# Mutating an antibody against photosystem II extrinsic protein U

The target is photosystem II extrinsic protein U from Synechococcus sp.

Target sequence: AEIRNKVDDKIAETAGKVDLNNASVRRFQQYPGMYPTLAGKIVVGGPYDQVEDVLKLDLTERQKELFEKYKENFTVTDPEIALNEGFDRINDGQYR

Starting antibody Fv, numbered sequentially along each chain: VH: EVQLVESGGGLVQPGRSLRLSCTASGFKLNKTFMSWVRQAPGKGLEWVAEIEYFRGGYHTEYAESVKGRFTISRDDSKSIVYLQMNSLRTEDTALYYCTRIKFTFLDPAGDFTDYLDVWGKGTTVTVSS VL: DIQMTQSPSSVSASVGDRVTITCRASQSVDDQLNWYQQKPGKAPKLLIYAASKLQSGVPSRFSGSGSGTDFTLTISSLQPEDFASYFCQQSLLLRMTFGGGTKVEME

All structures and binding effects here are computed predictions, not experimental measurements.

## The heavy-chain loops and light-chain CDR3

What does heavy-chain Phe33Trp + Phe105Thr with light-chain Ser91Phe do to the starting design, the first template? Phe33 rests on target Ser24 and Arg26, Phe105 on target Ile90 and Tyr95, and the Ser91 backbone hydrogen-bonds to target Gln29.

The round is predicted to weaken binding and is dropped. No reliable structure emerges, so crowding by the larger side chains is only a guess.

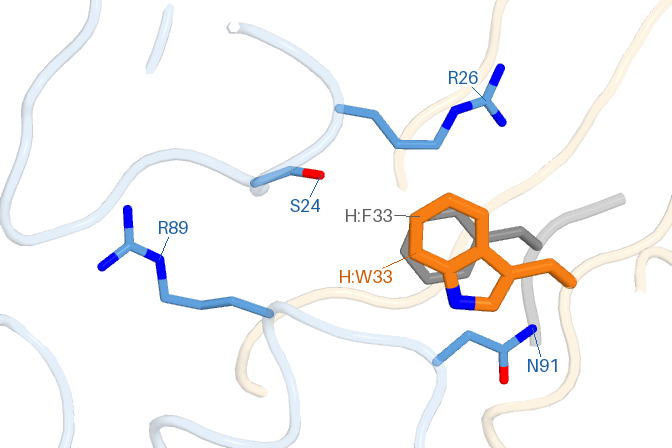
Heavy-chain Phe33Trp, with the old side chain gray, the new one orange, and target Ser24, Arg26, Arg89 and Asn91 blue. These views use one predicted model apiece and draw its polar contacts as dashes; the text follows the consensus of the predictions, so the two can differ.

What about heavy-chain Phe54Leu + Phe105Leu + Leu106Ile? Phe54 touches target Val7 and Asn22, Phe105 touches target Ile90 and Tyr95, and Leu106 has no lasting partner.

Predicted binding is about the same, so the template stays. Leu54 only grazes target Glu80, while Leu105 and Ile106 find no regular contact. The antibody shifts, and new contacts from heavy-chain Lys31 and Thr32 to target Asp92 may offset the losses.

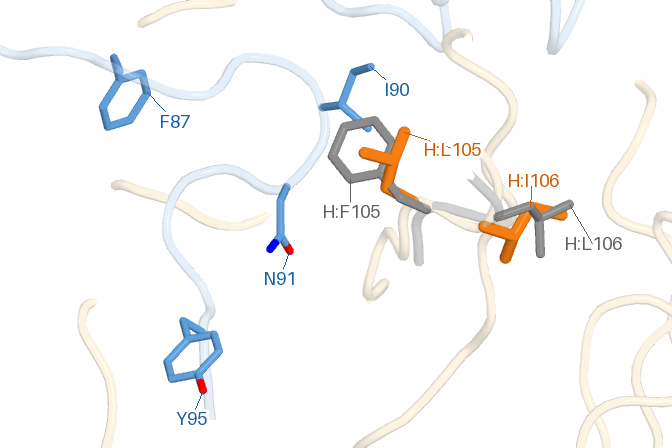
Heavy-chain Phe105Leu + Leu106Ile with target Phe87, Ile90, Asn91 and Tyr95.

How does heavy-chain Tyr58Ile + Pro108Glu with light-chain Leu92Tyr fare? Tyr58 brushes target Val7, Pro108 lies against target Tyr95, and Leu92 skims target Gln29, Tyr35 and Pro36.

The modelled interface improves, and this design becomes the template. In an altered pose, Ile58 and Glu108 lack steady partners, but Tyr92 hydrogen-bonds to the backbone of target Gly33. Light-chain Leu94 also gains a backbone hydrogen bond with target Gln29. The tyrosine hydroxyl offers a bond that leucine's side chain cannot, though no mutation can be credited alone.

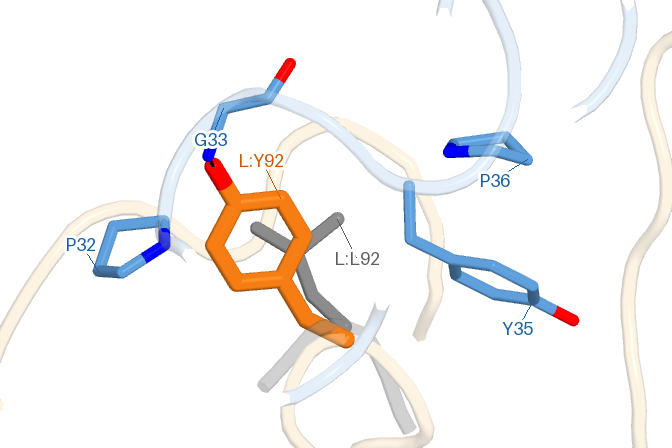
Light-chain Leu92Tyr with target Pro32, Gly33, Tyr35 and Pro36.

What follows from heavy-chain Arg55Lys + Gly110Val + Thr113Val? Arg55 lightly contacts target Asn21, Asn22 and Leu83, Gly110 just reaches target Gly40, and Thr113 has no consistent contact.

Predicted binding is far weaker, and the mutations are discarded. The antibody moves, with Lys55 forming a salt bridge to target Glu85, Val110 meeting target Gly40, Lys41 and Val44, and Val113 staying unengaged. Heavy-chain Phe33 loses target Ser24 and heavy-chain Phe105 loses target Ile90, so the new contacts may come at the expense of more useful packing.

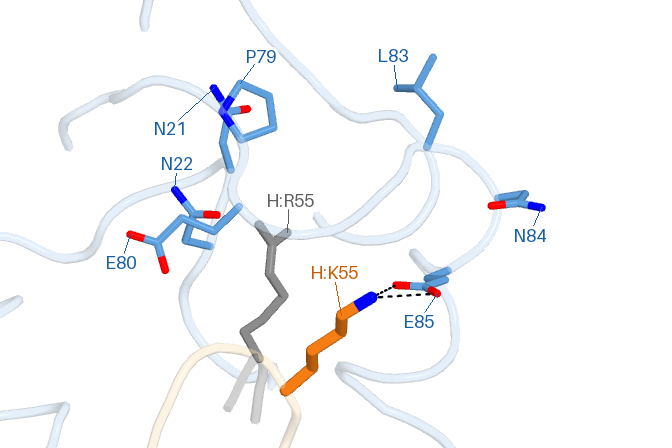
Heavy-chain Arg55Lys with target Asn21, Asn22, Leu83 and Glu85.

What happens with light-chain Leu93Phe alone? Leu93 sits against target Pro32.

The mutation is predicted to be harmless but is not adopted. The ring only brushes target Gln29 and Pro32. As the pose changes, the light-chain hydrogen bonds gained in the third round disappear, perhaps balanced by a new one from heavy-chain Tyr53 to target Lys6.

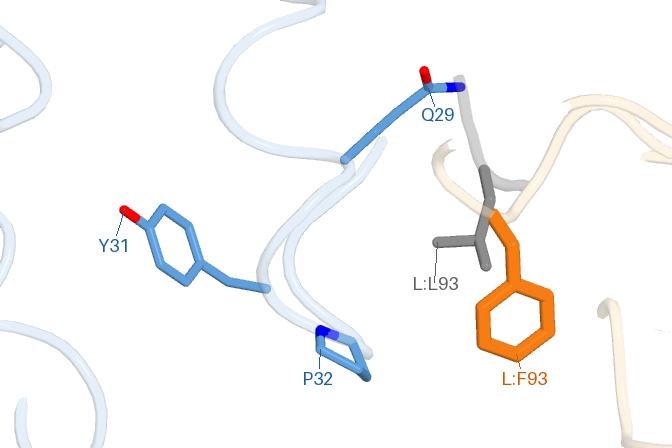
Light-chain Leu93Phe with target Gln29, Tyr31 and Pro32.

## Heavy-chain CDR2

What is the effect of heavy-chain Gly57Thr? Gly57 makes no sustained contact with the target.

This variant is predicted to bind worse and is set aside. Thr57 scarcely reaches target Val7, and the antibody repositions, with heavy-chain Phe33 trading target Ser24 for Asn91. Glycine may permit a loop shape that the branched threonine disfavors.

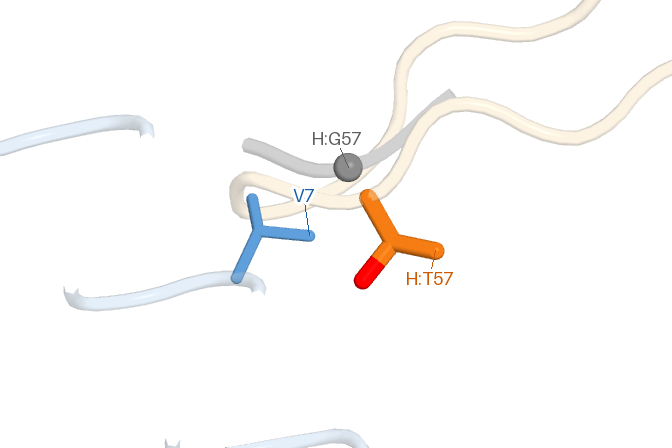
Heavy-chain Gly57Thr with target Val7, the old binder overlaid on the new pose.

And heavy-chain Arg55Lys by itself? Arg55 again starts loosely against target Asn21, Asn22 and Leu83.

Predicted binding hardly changes, and the template keeps arginine. In a shifted pose, Lys55 forms a salt bridge with target Asp19 and a hydrogen bond with target Thr77, but repulsion from nearby target Lys10 may cancel the benefit. This mutation alone therefore does not explain the fourth round's large loss.

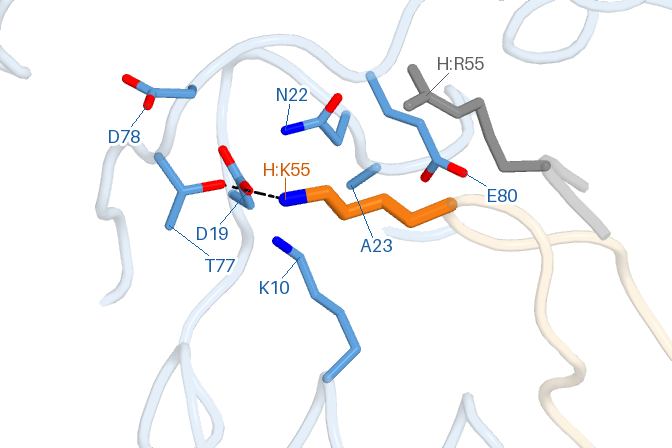
Heavy-chain Arg55Lys with target Lys10, Asp19, Asn22 and Thr77.

## Around target Arg26 and Tyr35

What comes of heavy-chain Phe33Asp + Phe103Ile + Asp114Asn? Phe33 contacts target Ser24 and Arg26, and Phe103 covers target Val25, Arg26 and Tyr35. Asp114 forms a salt bridge with that arginine and hydrogen-bonds to target Gln29 and Tyr35.

The modelled interface is neither better nor worse, so the template stands. The pose shifts, and Asn114 keeps only the Tyr35 bond, while Ile103 lies against target Arg26, Ile90, Asn91 and Asp92. Asp33 now pairs with Arg26, suggesting that one acidic partner can replace another.

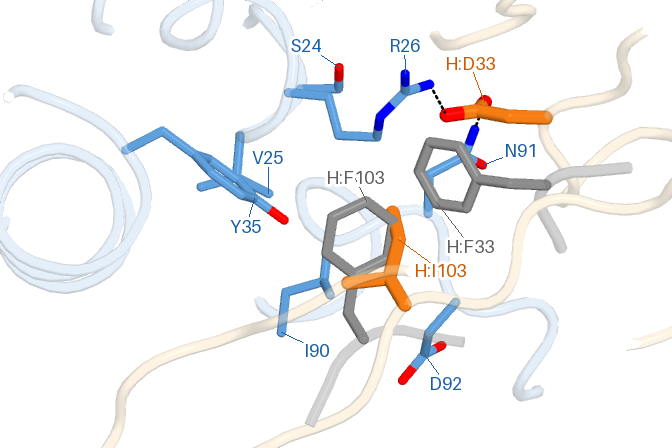
Heavy-chain Phe103Ile + Phe33Asp with target Arg26, Tyr35, Ile90 and Asn91.

How about heavy-chain Phe112Ile with light-chain Gln32Tyr + Leu94Tyr? Phe112 nestles among target Val25, Tyr35 and Gly40, Gln32 touches target Pro36, and Leu94 meets target Gln29 through packing and a backbone hydrogen bond.

The round is predicted to be neutral and is not carried forward. Ile112 and Tyr32 both contact target Pro36, and Tyr94 meets target Gln30. In the rearranged complex, heavy-chain Phe27 and Thr32 reach target Gln94, possibly compensating for contacts lost around Tyr35.

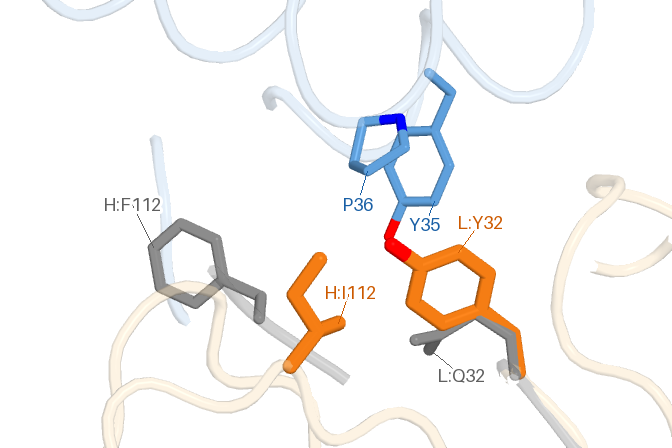
Heavy-chain Phe112Ile and light-chain Gln32Tyr with target Tyr35 and Pro36, the old binder overlaid on the new pose.

What does heavy-chain Glu50Gln + Glu52Tyr + Asp111Gln do? Glu50 forms a salt bridge with target Arg26, Glu52 skims target Ser24, Arg26 and Arg27, and Asp111 hydrogen-bonds to target Thr37.

It is predicted to weaken binding greatly and is rejected. The model cannot place the antibody with confidence. Removing negative charge beside the target's arginines, with no replacement, is a plausible cause, as is the bulk of Tyr52.

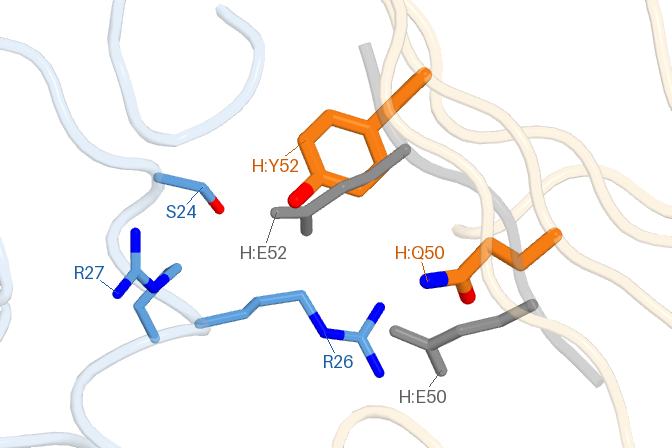
Heavy-chain Glu52Tyr + Glu50Gln with target Ser24, Arg26 and Arg27.

Where does heavy-chain Tyr53Gln + Phe54Trp with light-chain Leu93Lys lead? Tyr53 has no regular partner, Phe54 now rests on target Ala23 and Ser24, and Leu93 on target Pro32.

The combination is predicted to be very harmful, leaving the template unchanged. Its pose is too uncertain for contacts to explain why. Tryptophan may be too large here, or lysine poorly matched to the nonpolar proline.

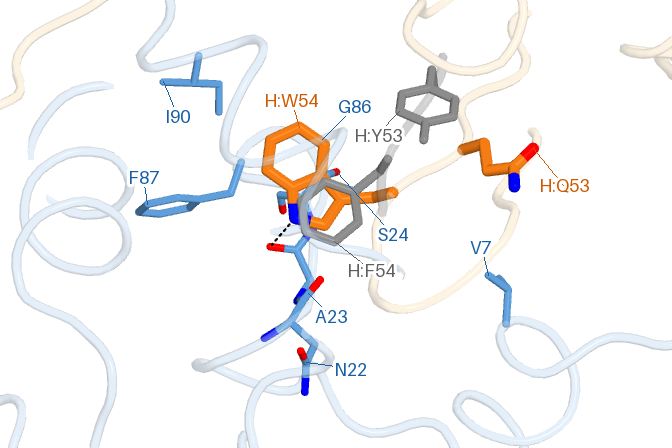
Heavy-chain Phe54Trp + Tyr53Gln with target Asn22, Ala23 and Ser24.

## Heavy-chain CDR3, CDR1 and the target's C-terminal loop

What does heavy-chain Phe105Tyr change? Phe105 lies against target Ile90.

This mutation is predicted to strengthen binding and joins the template. Tyr105 keeps the Ile90 contact, while heavy-chain Phe54 reaches target Asp92, and heavy-chain Gly56 and Arg100 hydrogen-bond to target Asn22 and Tyr95, respectively. A ring with a polar tip may suit this partly polar loop, although no direct hydroxyl contact accounts for the gain.

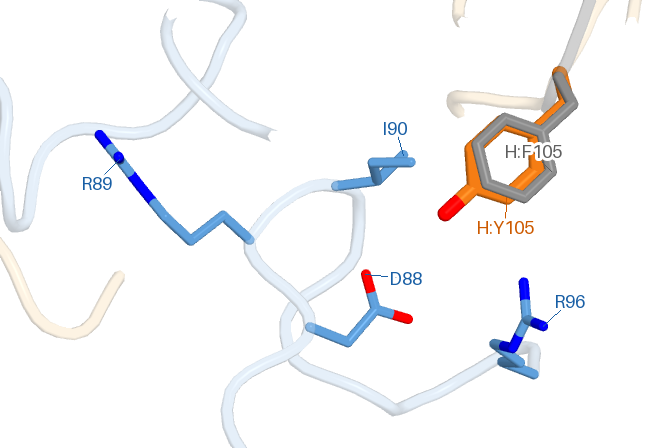
Heavy-chain Phe105Tyr with target Asp88, Arg89, Ile90 and Arg96.

How does heavy-chain Lys31Asn compare? Lys31 lies along target Glu85 and Asp92.

The modelled interface deteriorates, so lysine stays. Asn31 hydrogen-bonds to Asp92 but no longer reaches Glu85, and heavy-chain Glu61 loses its salt bridge with target Arg27. A long, positive side chain probably suits this acidic patch better than a short, neutral one.

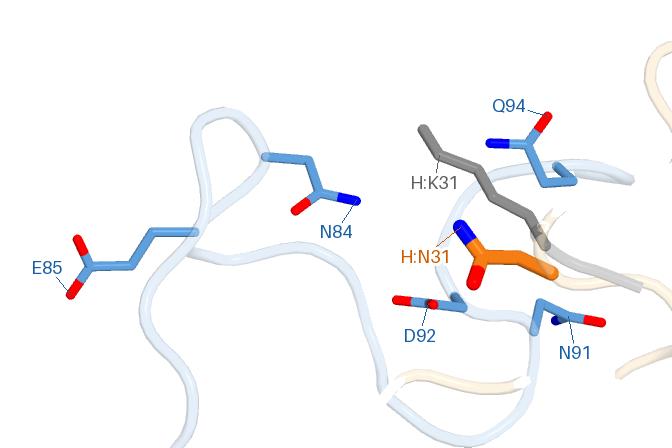
Heavy-chain Lys31Asn with target Glu85, Asp92 and Gln94.

What results from heavy-chain Thr104Lys + Gly110Val + Asp111Lys? Thr104 has no lasting contact, Gly110 grazes target Gly40, and Asp111 touches and hydrogen-bonds to target Thr37.

Predicted binding is stronger, and all three mutations enter the template. Lys104 brushes target Tyr95, Val110 leans on target Lys41, and Lys111 lies across target Pro36 and Thr37. Heavy-chain Phe112 also gains target Val43. Broader packing along this helix may be the reason, but Gly110Val was also in the unfavorable fourth round, so it cannot be assumed to help alone.

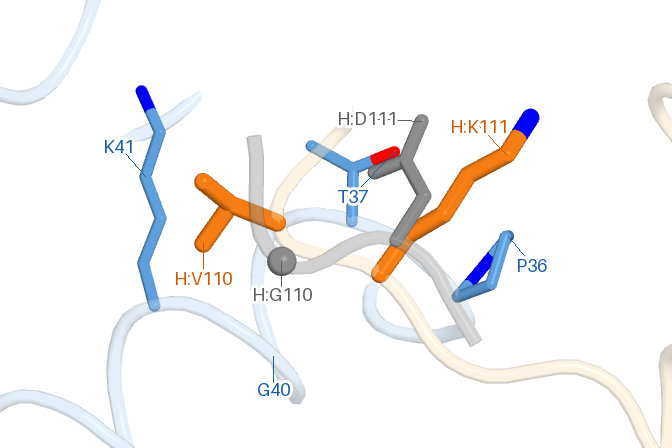
Heavy-chain Asp111Lys + Gly110Val with target Pro36, Thr37, Gly40 and Lys41.

What about heavy-chain Thr32Tyr + Gly57Thr + Phe103Ile? Thr32 just reaches target Gln94, Gly57 has no steady partner, and Phe103 spans target Val25, Arg26, Gln29, Tyr35 and Tyr95.

The design is predicted to bind worse and is not kept. Tyr32 meets target Gly93, Thr57 skims target Val7 and Lys10, and Ile103 contacts only target Arg26 and Asn91. Losing the ring may matter, but Phe103Ile was tolerated in another combination, and Gly57Thr was already unfavorable alone.

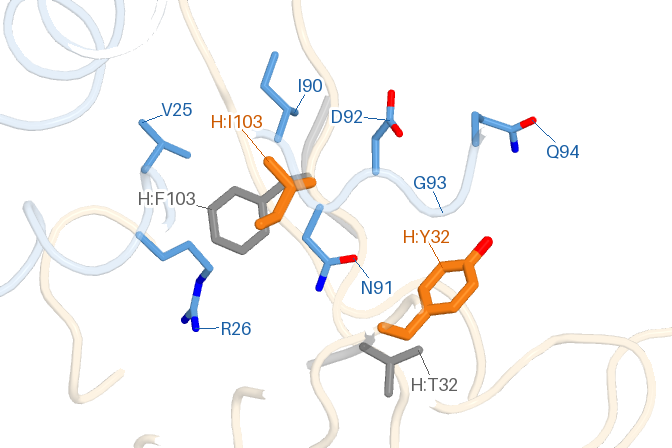
Heavy-chain Phe103Ile + Thr32Tyr with target Val25, Arg26, Asn91, Gly93 and Gln94.

How does heavy-chain Tyr105Met + Lys111Met + Phe112Trp fare? Tyr105 touches target Val44 and Ile90 and shares a backbone hydrogen bond with target Tyr95. Lys111 covers target Pro36 and Thr37, and Phe112 sits among target Val25, Tyr35, Gly40, Val43 and Tyr95.

The round is predicted to be harmful, and the template is retained. With the antibody displaced, Met105 keeps only Ile90, Met111 keeps only Pro36, and Trp112 meets target Val25, Tyr35 and Ile90. Reduced packing along the target helix from Thr37 to Val44 is a likely cause.

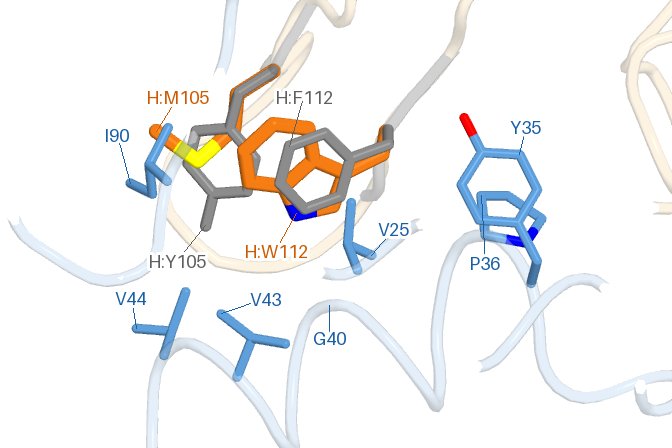
Heavy-chain Phe112Trp + Tyr105Met with target Val25, Tyr35, Gly40, Val43, Val44 and Ile90.

## The whole interface

Which design is best overall? It carries heavy-chain Tyr58Ile + Thr104Lys + Phe105Tyr + Pro108Glu + Gly110Val + Asp111Lys and light-chain Leu92Tyr. It is predicted to bind far better than the start, with moderate confidence in the modelled interface.

Its sequence: VH: EVQLVESGGGLVQPGRSLRLSCTASGFKLNKTFMSWVRQAPGKGLEWVAEIEYFRGGIHTEYAESVKGRFTISRDDSKSIVYLQMNSLRTEDTALYYCTRIKFKYLDEAVKFTDYLDVWGKGTTVTVSS VL: DIQMTQSPSSVSASVGDRVTITCRASQSVDDQLNWYQQKPGKAPKLLIYAASKLQSGVPSRFSGSGSGTDFTLTISSLQPEDFASYFCQQSYLLRMTFGGGTKVEME

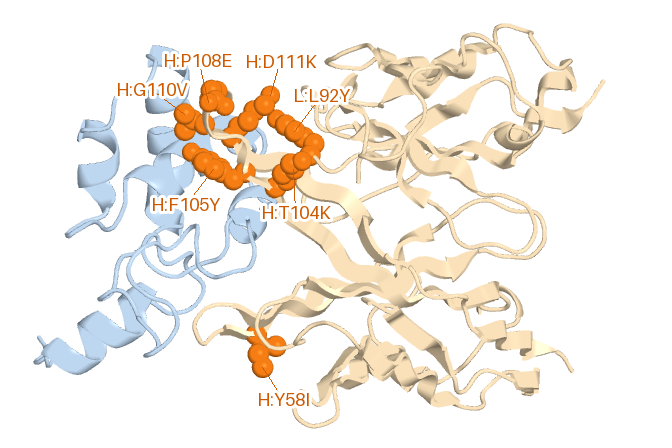
The final complex, with the target pale blue, the antibody pale orange and side chains that differ from the start as orange spheres.

What does this target want from a binder? The predictions favor acidic side chains facing target Arg26 and Arg27, supplied by heavy-chain Glu50, Glu52, Glu61 and Asp114, and a positive heavy-chain Lys31 near target Asp92.

They also favor aromatic packing by heavy-chain Phe103 and Phe112 around target Val25 and Tyr35, although isoleucine is tolerated at either position in some combinations. Heavy-chain Tyr105, beside target Ile90, is the only gain traced to a single mutation. Heavy-chain Val110 and Lys111 along the helix, and light-chain Tyr92 at target Gly33, have support only as parts of groups.

The predictions disfavor threonine at heavy-chain 57, asparagine at heavy-chain 31, and combinations that strip away acids without replacing them or put tryptophan at heavy-chain 33, 54 or 112. New contacts alone are a poor guide, because a mutation that moves the antibody can give up packing elsewhere.